A tryptophan sits on the surface of bacterial thioredoxin, right beside the catalytic cysteines the protein uses to reduce disulfide bonds. Its broad indole ring is the landmark of the site that this 84-residue helical minibinder is designed to cover.

Target sequence: MSDAIVHTSDASFEQDVLTADGPVLVDFWAAWCGPCKMIAPVLDELAQEYEGKIKICKMDVDANKETPAKFNIRGIPTLIIFKNGSAEGTKVGALSKAQLKEFIDANV

Starting binder: RSRAEELIARMSGRQFARFNAYAYKGNPELAEENPELLNRYFLEFQERPGFAEAAALMREAEEEEFDEEPETIEEAAERFARLR

The two are predicted to dock like this:
């Protein structure tokens, strides 16, 4: 259950995100990003709360260069919700739990 | 602009990277004081050429020690704006 968050990569992104049957939230992060660290525990909580409603993935932009470039990730954290292989919503910057829930609810 | 904002805005990318790491790791009460302000400046500094690369090479701020730890974002900004 605590393994609900999928750590995706350039190699697995199509499988983890683009071909997923339901909505997928992808968090683009890096270890040096302080605000990214603040939202990590919130995403863990939301993965439990939204189990079955949205899949949550994370991508380390230092370890994976291809996908962030494809989606023009210019700043982190960046959160993108994908539905049916298409980016449907984007938020840049750290969000509160309430803001994250609002963002998810607007796009599922 | 507040005094804290003036100090942060004048930081070099290296100064800010050290300040930011300190505020989130070395003294997390600072990040809790005004997370929106820190998030805003973090996004602004990421637009500067070379900032992300410098931040990625930097060690975490757990190695920063002060004789008297700053209690506010302003006090921390004063300290980090003076670093080389």
């Amino acid at each position: 259950m605590s393994d609900a968050i999928v750590h995706t990569s350039d190699a697995s992104f199509e499988q983890d995100v683009l071909t997923a049957d339901g909505p997928v939230l992808v968090d683009f992060w890096a270890a040096w990003c302080g605000p990214c660290k603040m939202i990590a525990p919130v995403l863990d909580e939301l993965a439990q709360e939204y189990e079955g409603k949205i899949k949550i993935c994370k991508m380390d932009v230092d370890a994976n260069k291809e996908t962030p470039a494809k989606f023009n990730i210019r700043g982190i954290p960046t959160l993108i919700i994908f539905k049916n292989g298409s980016a449907e919503g984007t938020k840049v910057g750290a969000l509160s739990k309430a803001q994250l829930k609002e963002f998810i609810d607007a796009n599922v | 602009r507040s005094r804290a904002e003036e100090l942060i805005a004048r930081m070099s990318g290296r100064q800010f990277a050290r300040f930011n790491a300190y505020a989130y790791k070395g003294n997390p009460e600072l990040a809790e004081e005004n997370p929106e302000l820190l998030n805003r400046y973090f996004l602004e500094f990421q637009e500067r050429p070379g900032f992300a690369e410098a931040a990625a090479l930097m060690r975490e701020a757990e190695e920063e020690e002060f004789d008297e730890e700053p209690e506010t974002i302003e006090e921390a900004a004063e300290r980090f704006a003076r670093l080389r």

Every structure and binding effect described here comes from computation, and none has been measured at the bench.

That tryptophan is the target's Trp32. In the starting model, the binder's Ala52, Ala55 and Ala56 lie against it from helix 5. From helix 4, Phe42 covers the target's Trp32, Cys33 and Pro35, Leu43 touches its Gly93, and Asn39 and Gln46 form hydrogen bonds to its backbone. Tyr24 reaches the target from helix 2.

Each mutant carries one or more replacements in the binder and is compared with the reference, the best design so far.

## F42Y and E60A

Q: The binder's Phe42 rests on the target's Trp32, Cys33 and Pro35, while its Glu60 has no lasting contact. What do F42Y and E60A do together?

A: The pair is predicted to be neutral and is not kept. Tyr42 holds Cys33 and Pro35 but loses Trp32, and Ala60 touches nothing steadily. The binder's Gln46 stops packing against the target's Ile76, while its Phe51 gains Trp32, Arg74 and Gly75. Losses and gains may cancel.

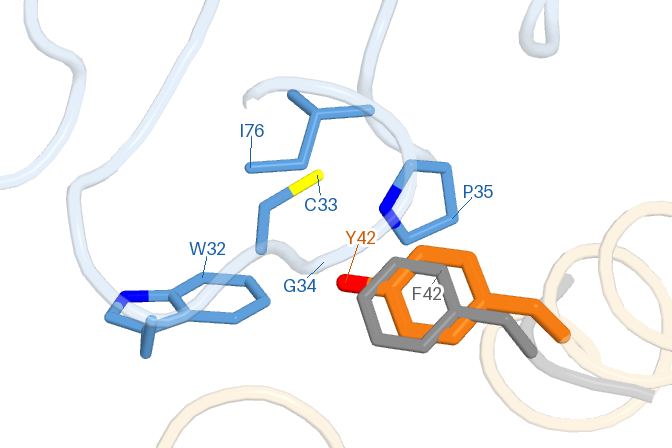
F42Y near the target's Trp32, Cys33 and Pro35, with the old side chain gray, the new one orange and target residues blue. Here and below, any dashes link polar atoms that lie close in one sampled model; the discussion ignores those that don't recur across predictions.

## E60D

Q: What happens when E60D shortens that same non-contacting glutamate in helix 5?

A: Predicted affinity is about the same, so the reference stays. Asp60 keeps the negative charge and also makes no stable contact. The binder's neighboring Arg59 gains a salt bridge to the target's Asp62, without evident benefit.

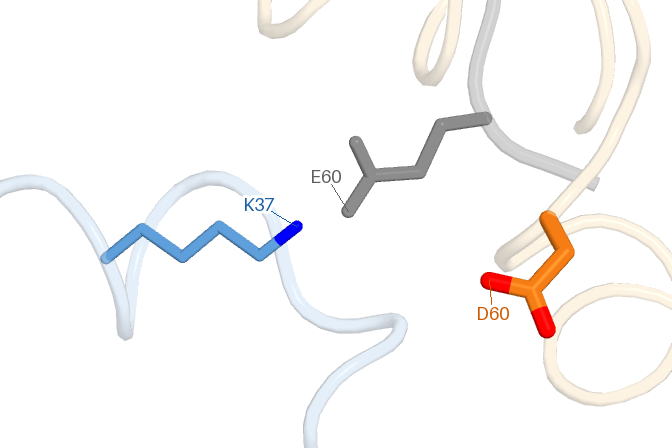
E60D, shown with the target's Lys37.

## Q46L

Q: The binder's Gln46 lies against the target's Gly75 and Ile76 and hydrogen-bonds to the Ile76 backbone. How does Q46L fare?

A: It is predicted to bind more weakly and is dropped. The mutant cannot be placed reliably on the target, so its contacts are unknown. Leucine is close to glutamine in size but has no amide, which suggests that the target's backbone needs a polar partner here.

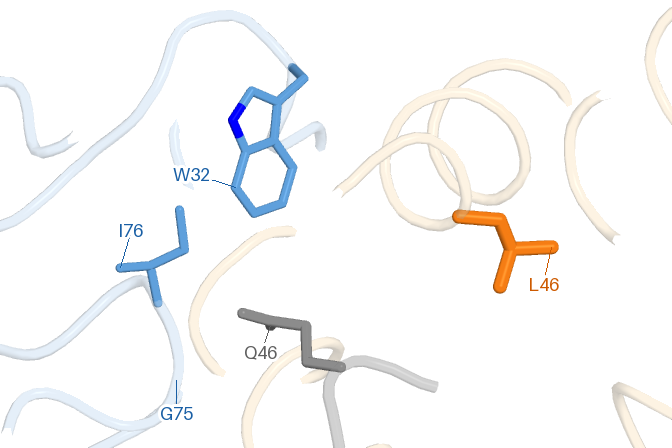
Q46L laid onto the reference pose, with the target's Trp32, Gly75 and Ile76.

## Q46P

Q: Q46P puts a ring where the binder's glutamine meets the target's Gly75 and Ile76. What follows?

A: Predicted affinity decreases, and the model settles on no clear binding arrangement. Proline cannot supply a side-chain hydrogen bond, and because it lacks a backbone NH it may also disturb helix 4. Gln46 stays.

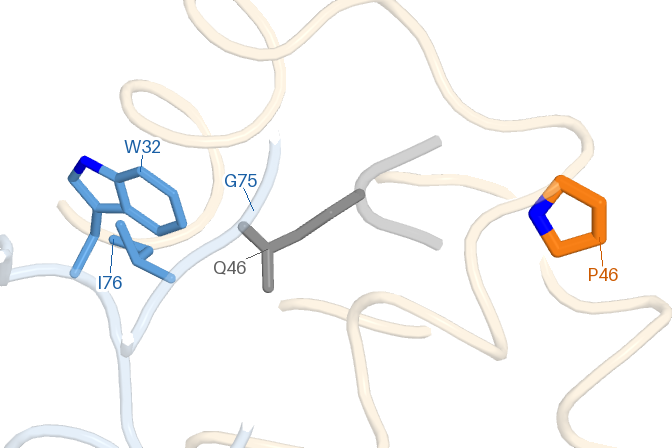
Q46P overlaid on the reference pose, beside the target's Trp32, Gly75 and Ile76.

## Q46I

Q: How does Q46I, a branched hydrophobic replacement, compare with glutamine against the target's Gly75 and Ile76?

A: It is predicted to be deleterious and is set aside, with its position on the target uncertain. Like leucine, isoleucine probably leaves the Ile76 backbone without its partner.

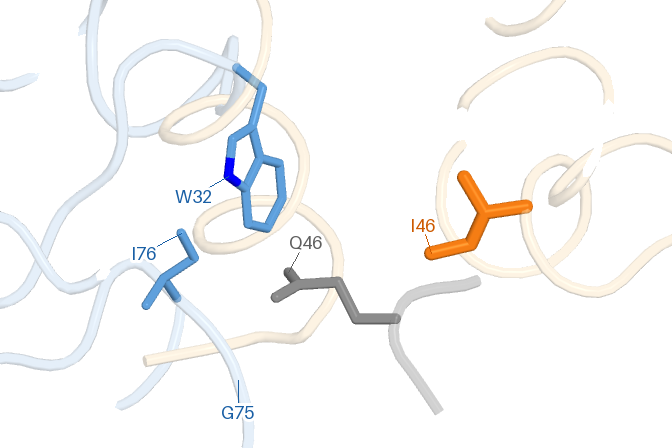
Q46I superimposed on the reference pose, near the target's Trp32, Gly75 and Ile76.

## A56M

Q: The binder's Ala56 touches the target's Trp32 with just a methyl group. What does the longer side chain of A56M do?

A: Predicted affinity is essentially unchanged, and alanine is retained. Met56 touches the same tryptophan and picks up no other partner. There appears to be room here, but little to gain from filling it.

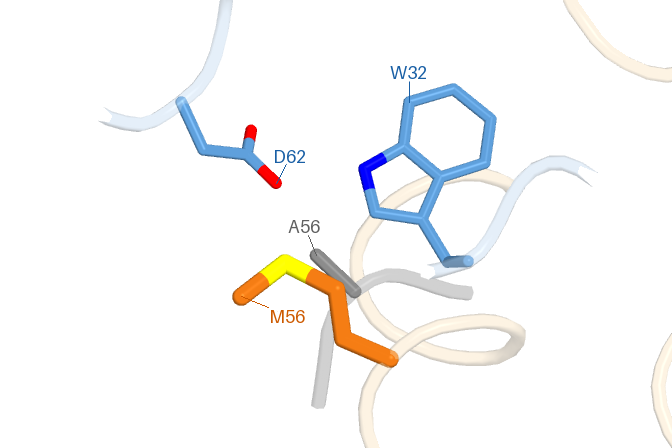
A56M with the target's Trp32 and Asp62.

## A31L and Q46M

Q: The binder's Ala31, in helix 3, has no regular target contact, and its Gln46 meets the target's Gly75 and Ile76. What comes of combining A31L and Q46M?

A: The mutant is predicted to bind more weakly, has no dependable pose and is discarded. Methionine offers glutamine's reach without its amide, which fits the earlier results, although Leu31 could share the blame.

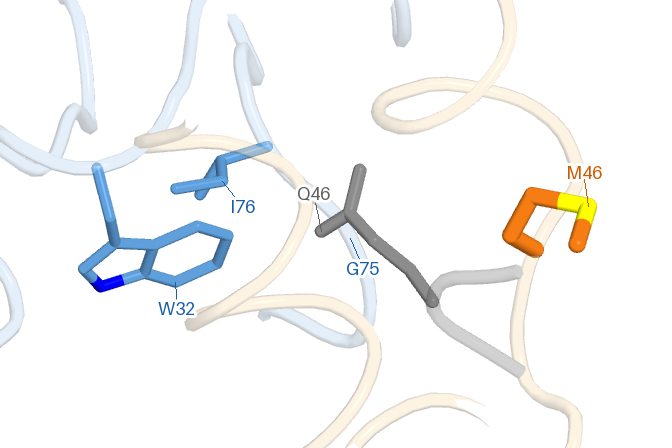
Q46M laid onto the reference pose, with the target's Trp32, Gly75 and Ile76.

## Q46R and A52L

Q: Q46R replaces the binder's glutamine at the target's Gly75 and Ile76, and A52L enlarges an alanine resting on the target's Trp32. What is their joint effect?

A: Predicted affinity is lower, the docking is uncertain, and neither is kept. Arginine can donate hydrogen bonds, but it is longer than glutamine and charged, so it may fit this backbone poorly. Leu52 might also crowd the tryptophan; the effects cannot be separated.

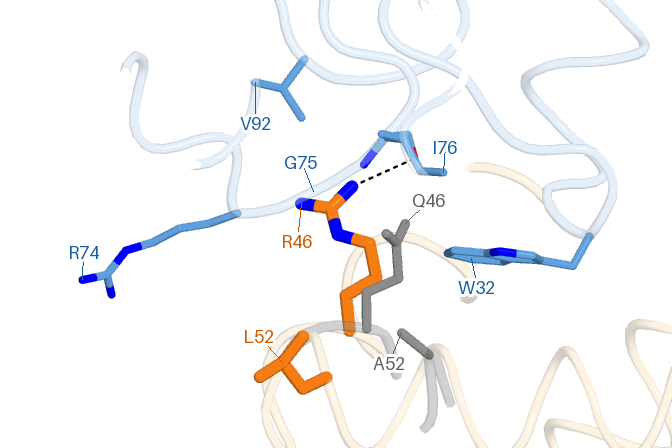
Q46R and A52L with the target's Trp32, Arg74, Gly75, Ile76 and Val92.

## L43K and E60T

Q: The binder's Leu43 sits against the target's Gly93, whereas its Glu60 lacks a steady partner. How do L43K and E60T perform?

A: Together they are predicted to be deleterious, and no trustworthy pose emerges. The reference stands. Position 60 has tolerated other replacements, so suspicion falls on Lys43, which would bring a charge into a nonpolar contact. It is not tested alone, however.

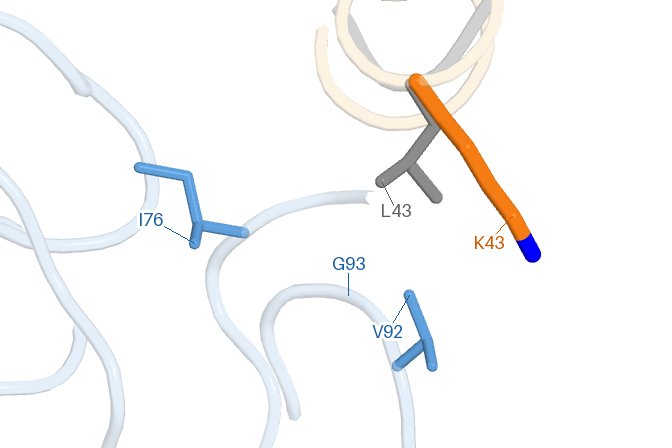
L43K overlaid on the reference pose, near the target's Ile76, Val92 and Gly93.

## R79Y

Q: The binder's Arg79, in helix 6, makes no consistent contact with thioredoxin. What does R79Y change?

A: Predicted affinity increases, and this mutant becomes the reference. Tyr79 does not reach the target either, but the binder's Phe51 now packs against the target's Trp32, Arg74 and Gly75. The tyrosine may influence how the helices settle. The neutral F42Y and E60A mutant gains those same contacts, so they are at most a partial explanation.

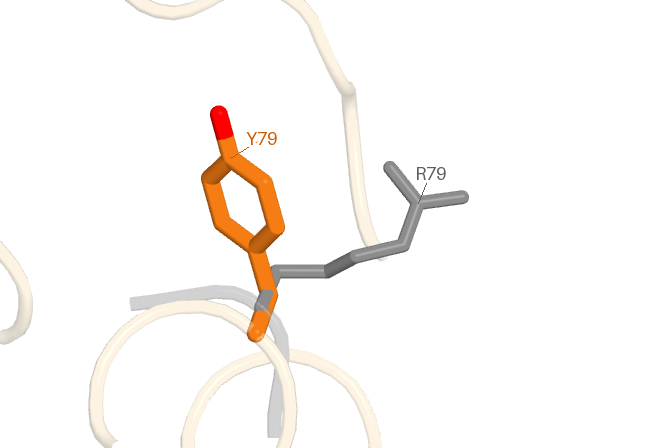
R79Y, with no target residue close enough to be drawn.

## R59A

Q: In the new reference, the binder's Arg59 lies on the target's Trp32 and forms a salt bridge with its Asp62, while sitting near the like charge of its Lys65. What does R59A do?

A: The mutant is predicted to bind more weakly, so arginine stays. Ala59 still touches Trp32, as the binder's Gln46 and Ala56 now do, but the salt bridge is gone and the binder's Phe51 loses the target's Arg74, Gly75 and Ile76. Those losses seem to outweigh any relief from repulsion by Lys65.

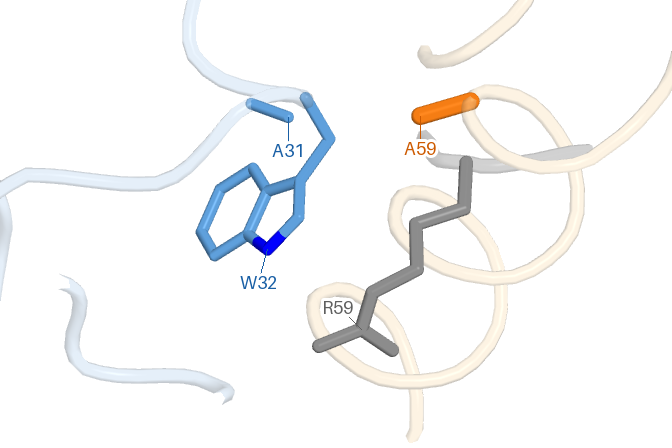
R59A with the target's Ala31 and Trp32, the old binder laid onto the new pose.

## F42Y

Q: The binder's Phe42 still covers the target's Trp32, Cys33 and Pro35. How does F42Y behave by itself in this reference?

A: Predicted affinity is lower, and phenylalanine stays. As before, Tyr42 keeps Cys33 and Pro35 but loses Trp32, perhaps because the ring shifts to accommodate its hydroxyl. In the earlier, neutral pairing, new Phe51 contacts may have offset that loss; this reference already has them.

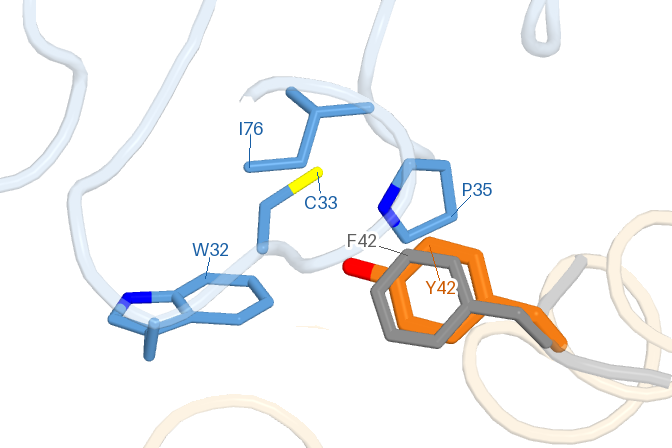
F42Y beside the target's Trp32, Cys33, Pro35 and Ile76.

## Y24T

Q: The binder's Tyr24 spans the target's Gly34, Pro35 and Met38 at the start of a helix. What is the effect of Y24T?

A: The replacement is predicted to be deleterious and is not carried forward. Thr24 reaches only Gly34. A short side chain apparently cannot cover the nonpolar surface of Pro35 and Met38 as a flat aromatic ring does.

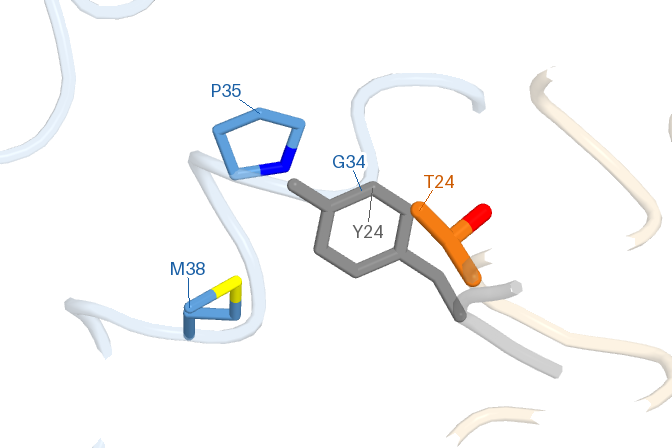
Y24T with the target's Gly34, Pro35 and Met38.

## P49I

Q: The binder's Pro49, at the end of helix 4, has no persistent target contact. What happens with P49I?

A: Predicted affinity is much higher, making this the new reference. The contacts do not explain it: Ile49 has no steady target partner, and the binder's Asn39 even loses its packing and hydrogen bond with the target's Ala94. Possibly removing proline's constraint lets helices 4 and 5 sit more favorably.

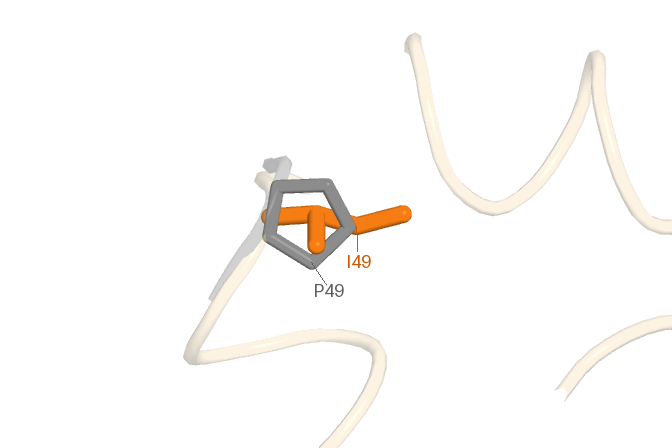
P49I, with no target residue near enough to show.

## Y24L and F51Y

Q: The binder's Tyr24 covers the target's Gly34, Pro35 and Met38, and its Phe51 nestles among the target's Trp32, Val61, Arg74, Gly75 and Ile76. What do Y24L and F51Y do together?

A: Predicted affinity decreases sharply, and both are dropped. Leu24 keeps Gly34 but trades Pro35 and Met38 for Trp32 and Lys37. Tyr51 loses Val61 and Gly75, although the binder's Asn39 regains the target's Ala94. Leucine gives up the same surface as threonine did, and a hydroxyl may suit the largely nonpolar pocket poorly, but each one's share is unknown.

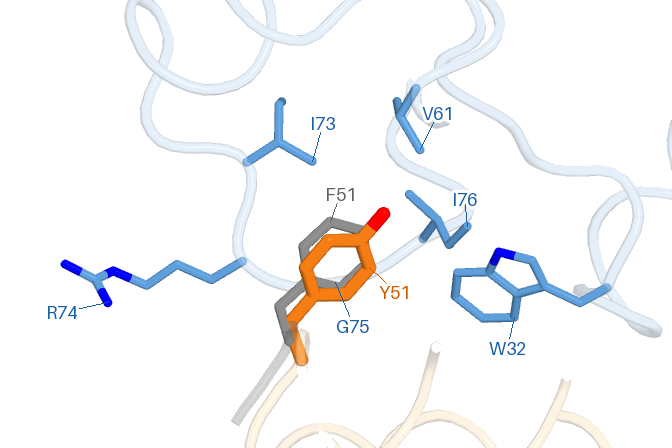
F51Y among the target's Trp32, Val61, Arg74, Gly75 and Ile76.

## N20L and E63R

Q: Neither Asn20 in the binder's helix 2 nor Glu63 in its helix 5 touches the target steadily. How does the combination of N20L and E63R fare?

A: It is predicted to be beneficial, and both replacements enter the reference. Neither new side chain makes a lasting target contact, but the binder's Asn39 now packs against the target's Gly93 and Ala94 and recovers its hydrogen bond to the Ala94 backbone. Leucine favors a helix more than asparagine does, and arginine may ease repulsion in a glutamate-rich stretch. Either could be responsible.

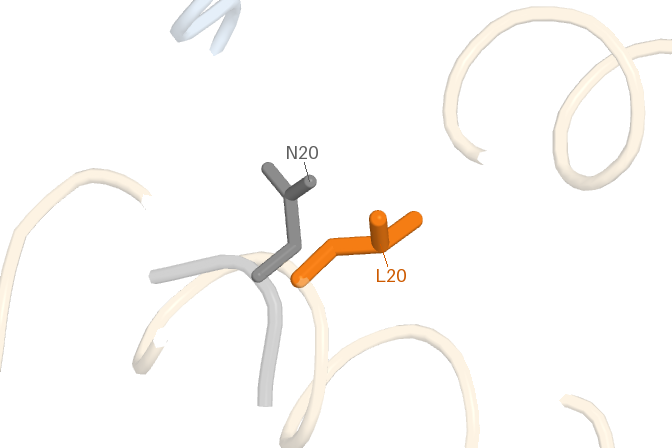
N20L, with no target residue within drawing range.

## F51L

Q: The binder's Phe51 contacts the target's Trp32, Val61, Arg74, Gly75 and Ile76. What does F51L make of this pocket?

A: The replacement is predicted to be neutral, so Phe51 remains. Leu51 keeps only Trp32, and the binder's Glu62 loses that tryptophan. Meanwhile the binder's Ala54 gains it, and Gln46 packs against the target's Ile76. These adjustments may compensate, suggesting that the aromatic ring is not essential.

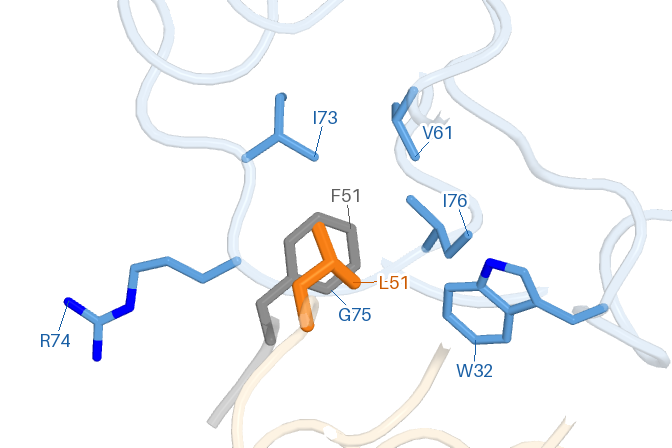
F51L with the target's Trp32, Val61, Arg74, Gly75 and Ile76.

## A55S

Q: The binder's Ala55 lies against the target's Trp32. What does adding a hydroxyl through A55S do?

A: The mutant is predicted to bind more weakly and is not adopted. Ser55 keeps the contact and adds a hydrogen bond to Trp32. That bond may not repay the cost of taking a hydroxyl out of water, and serine also favors a helix less than alanine.

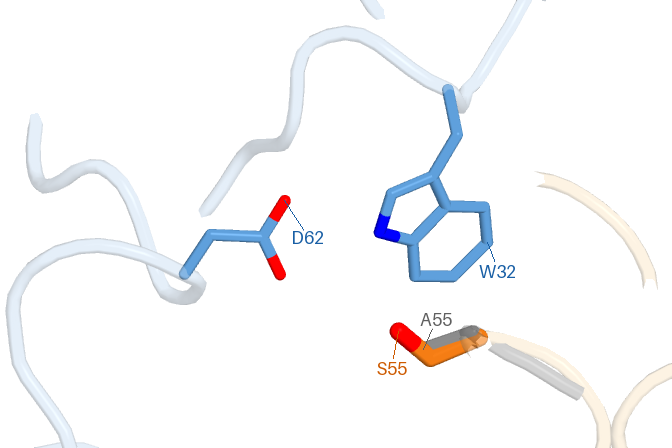
A55S with the target's Trp32 and Asp62.

## What this target wants

The best design carries N20L, P49I, E63R and R79Y. It has a confidently modelled interface and is predicted to bind far more tightly than the starting binder.

Final binder: RSRAEELIARMSGRQFARFLAYAYKGNPELAEENPELLNRYFLEFQERIGFAEAAALMREAEREEFDEEPETIEEAAEYFARLR

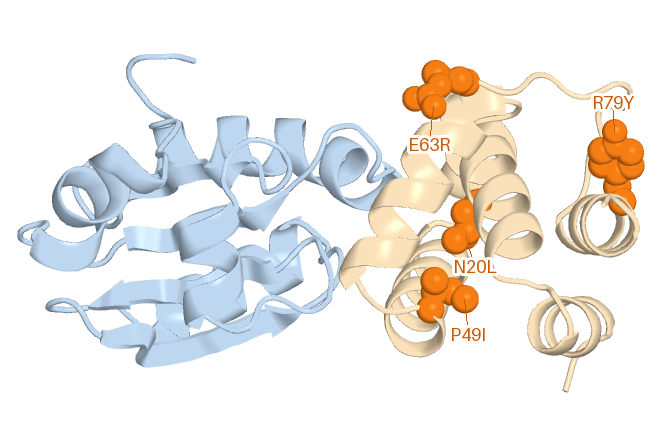
The final complex, with the target pale blue, the binder pale orange and side chains that differ from the start as orange spheres.

None of the retained replacements contacts the target steadily, so the predictions favor preserving the interface while tuning the scaffold behind it.

Around the target's Trp32, they favor mostly nonpolar cover: phenylalanine at binder position 42, alanine at 55, and phenylalanine or leucine at 51. The binder's Met58 and Glu62 also touch this tryptophan, and Arg59 adds a salt bridge to the target's Asp62. Beyond that cluster, the predictions favor glutamine at 46 for the target's Ile76 backbone, a broad ring at 24 for its Pro35 and Met38, and probably a hydrophobic residue at 43 for its Val92 and Gly93. The binder's Asn39 bonds to the target's Ala94, although that bond appears dispensable.

The predictions argue against replacing Gln46, shortening Tyr24 or Arg59, and adding a hydroxyl at 42 or 55. Lysine at 43 and tyrosine at 51 are also suspect, though each is seen only alongside another replacement.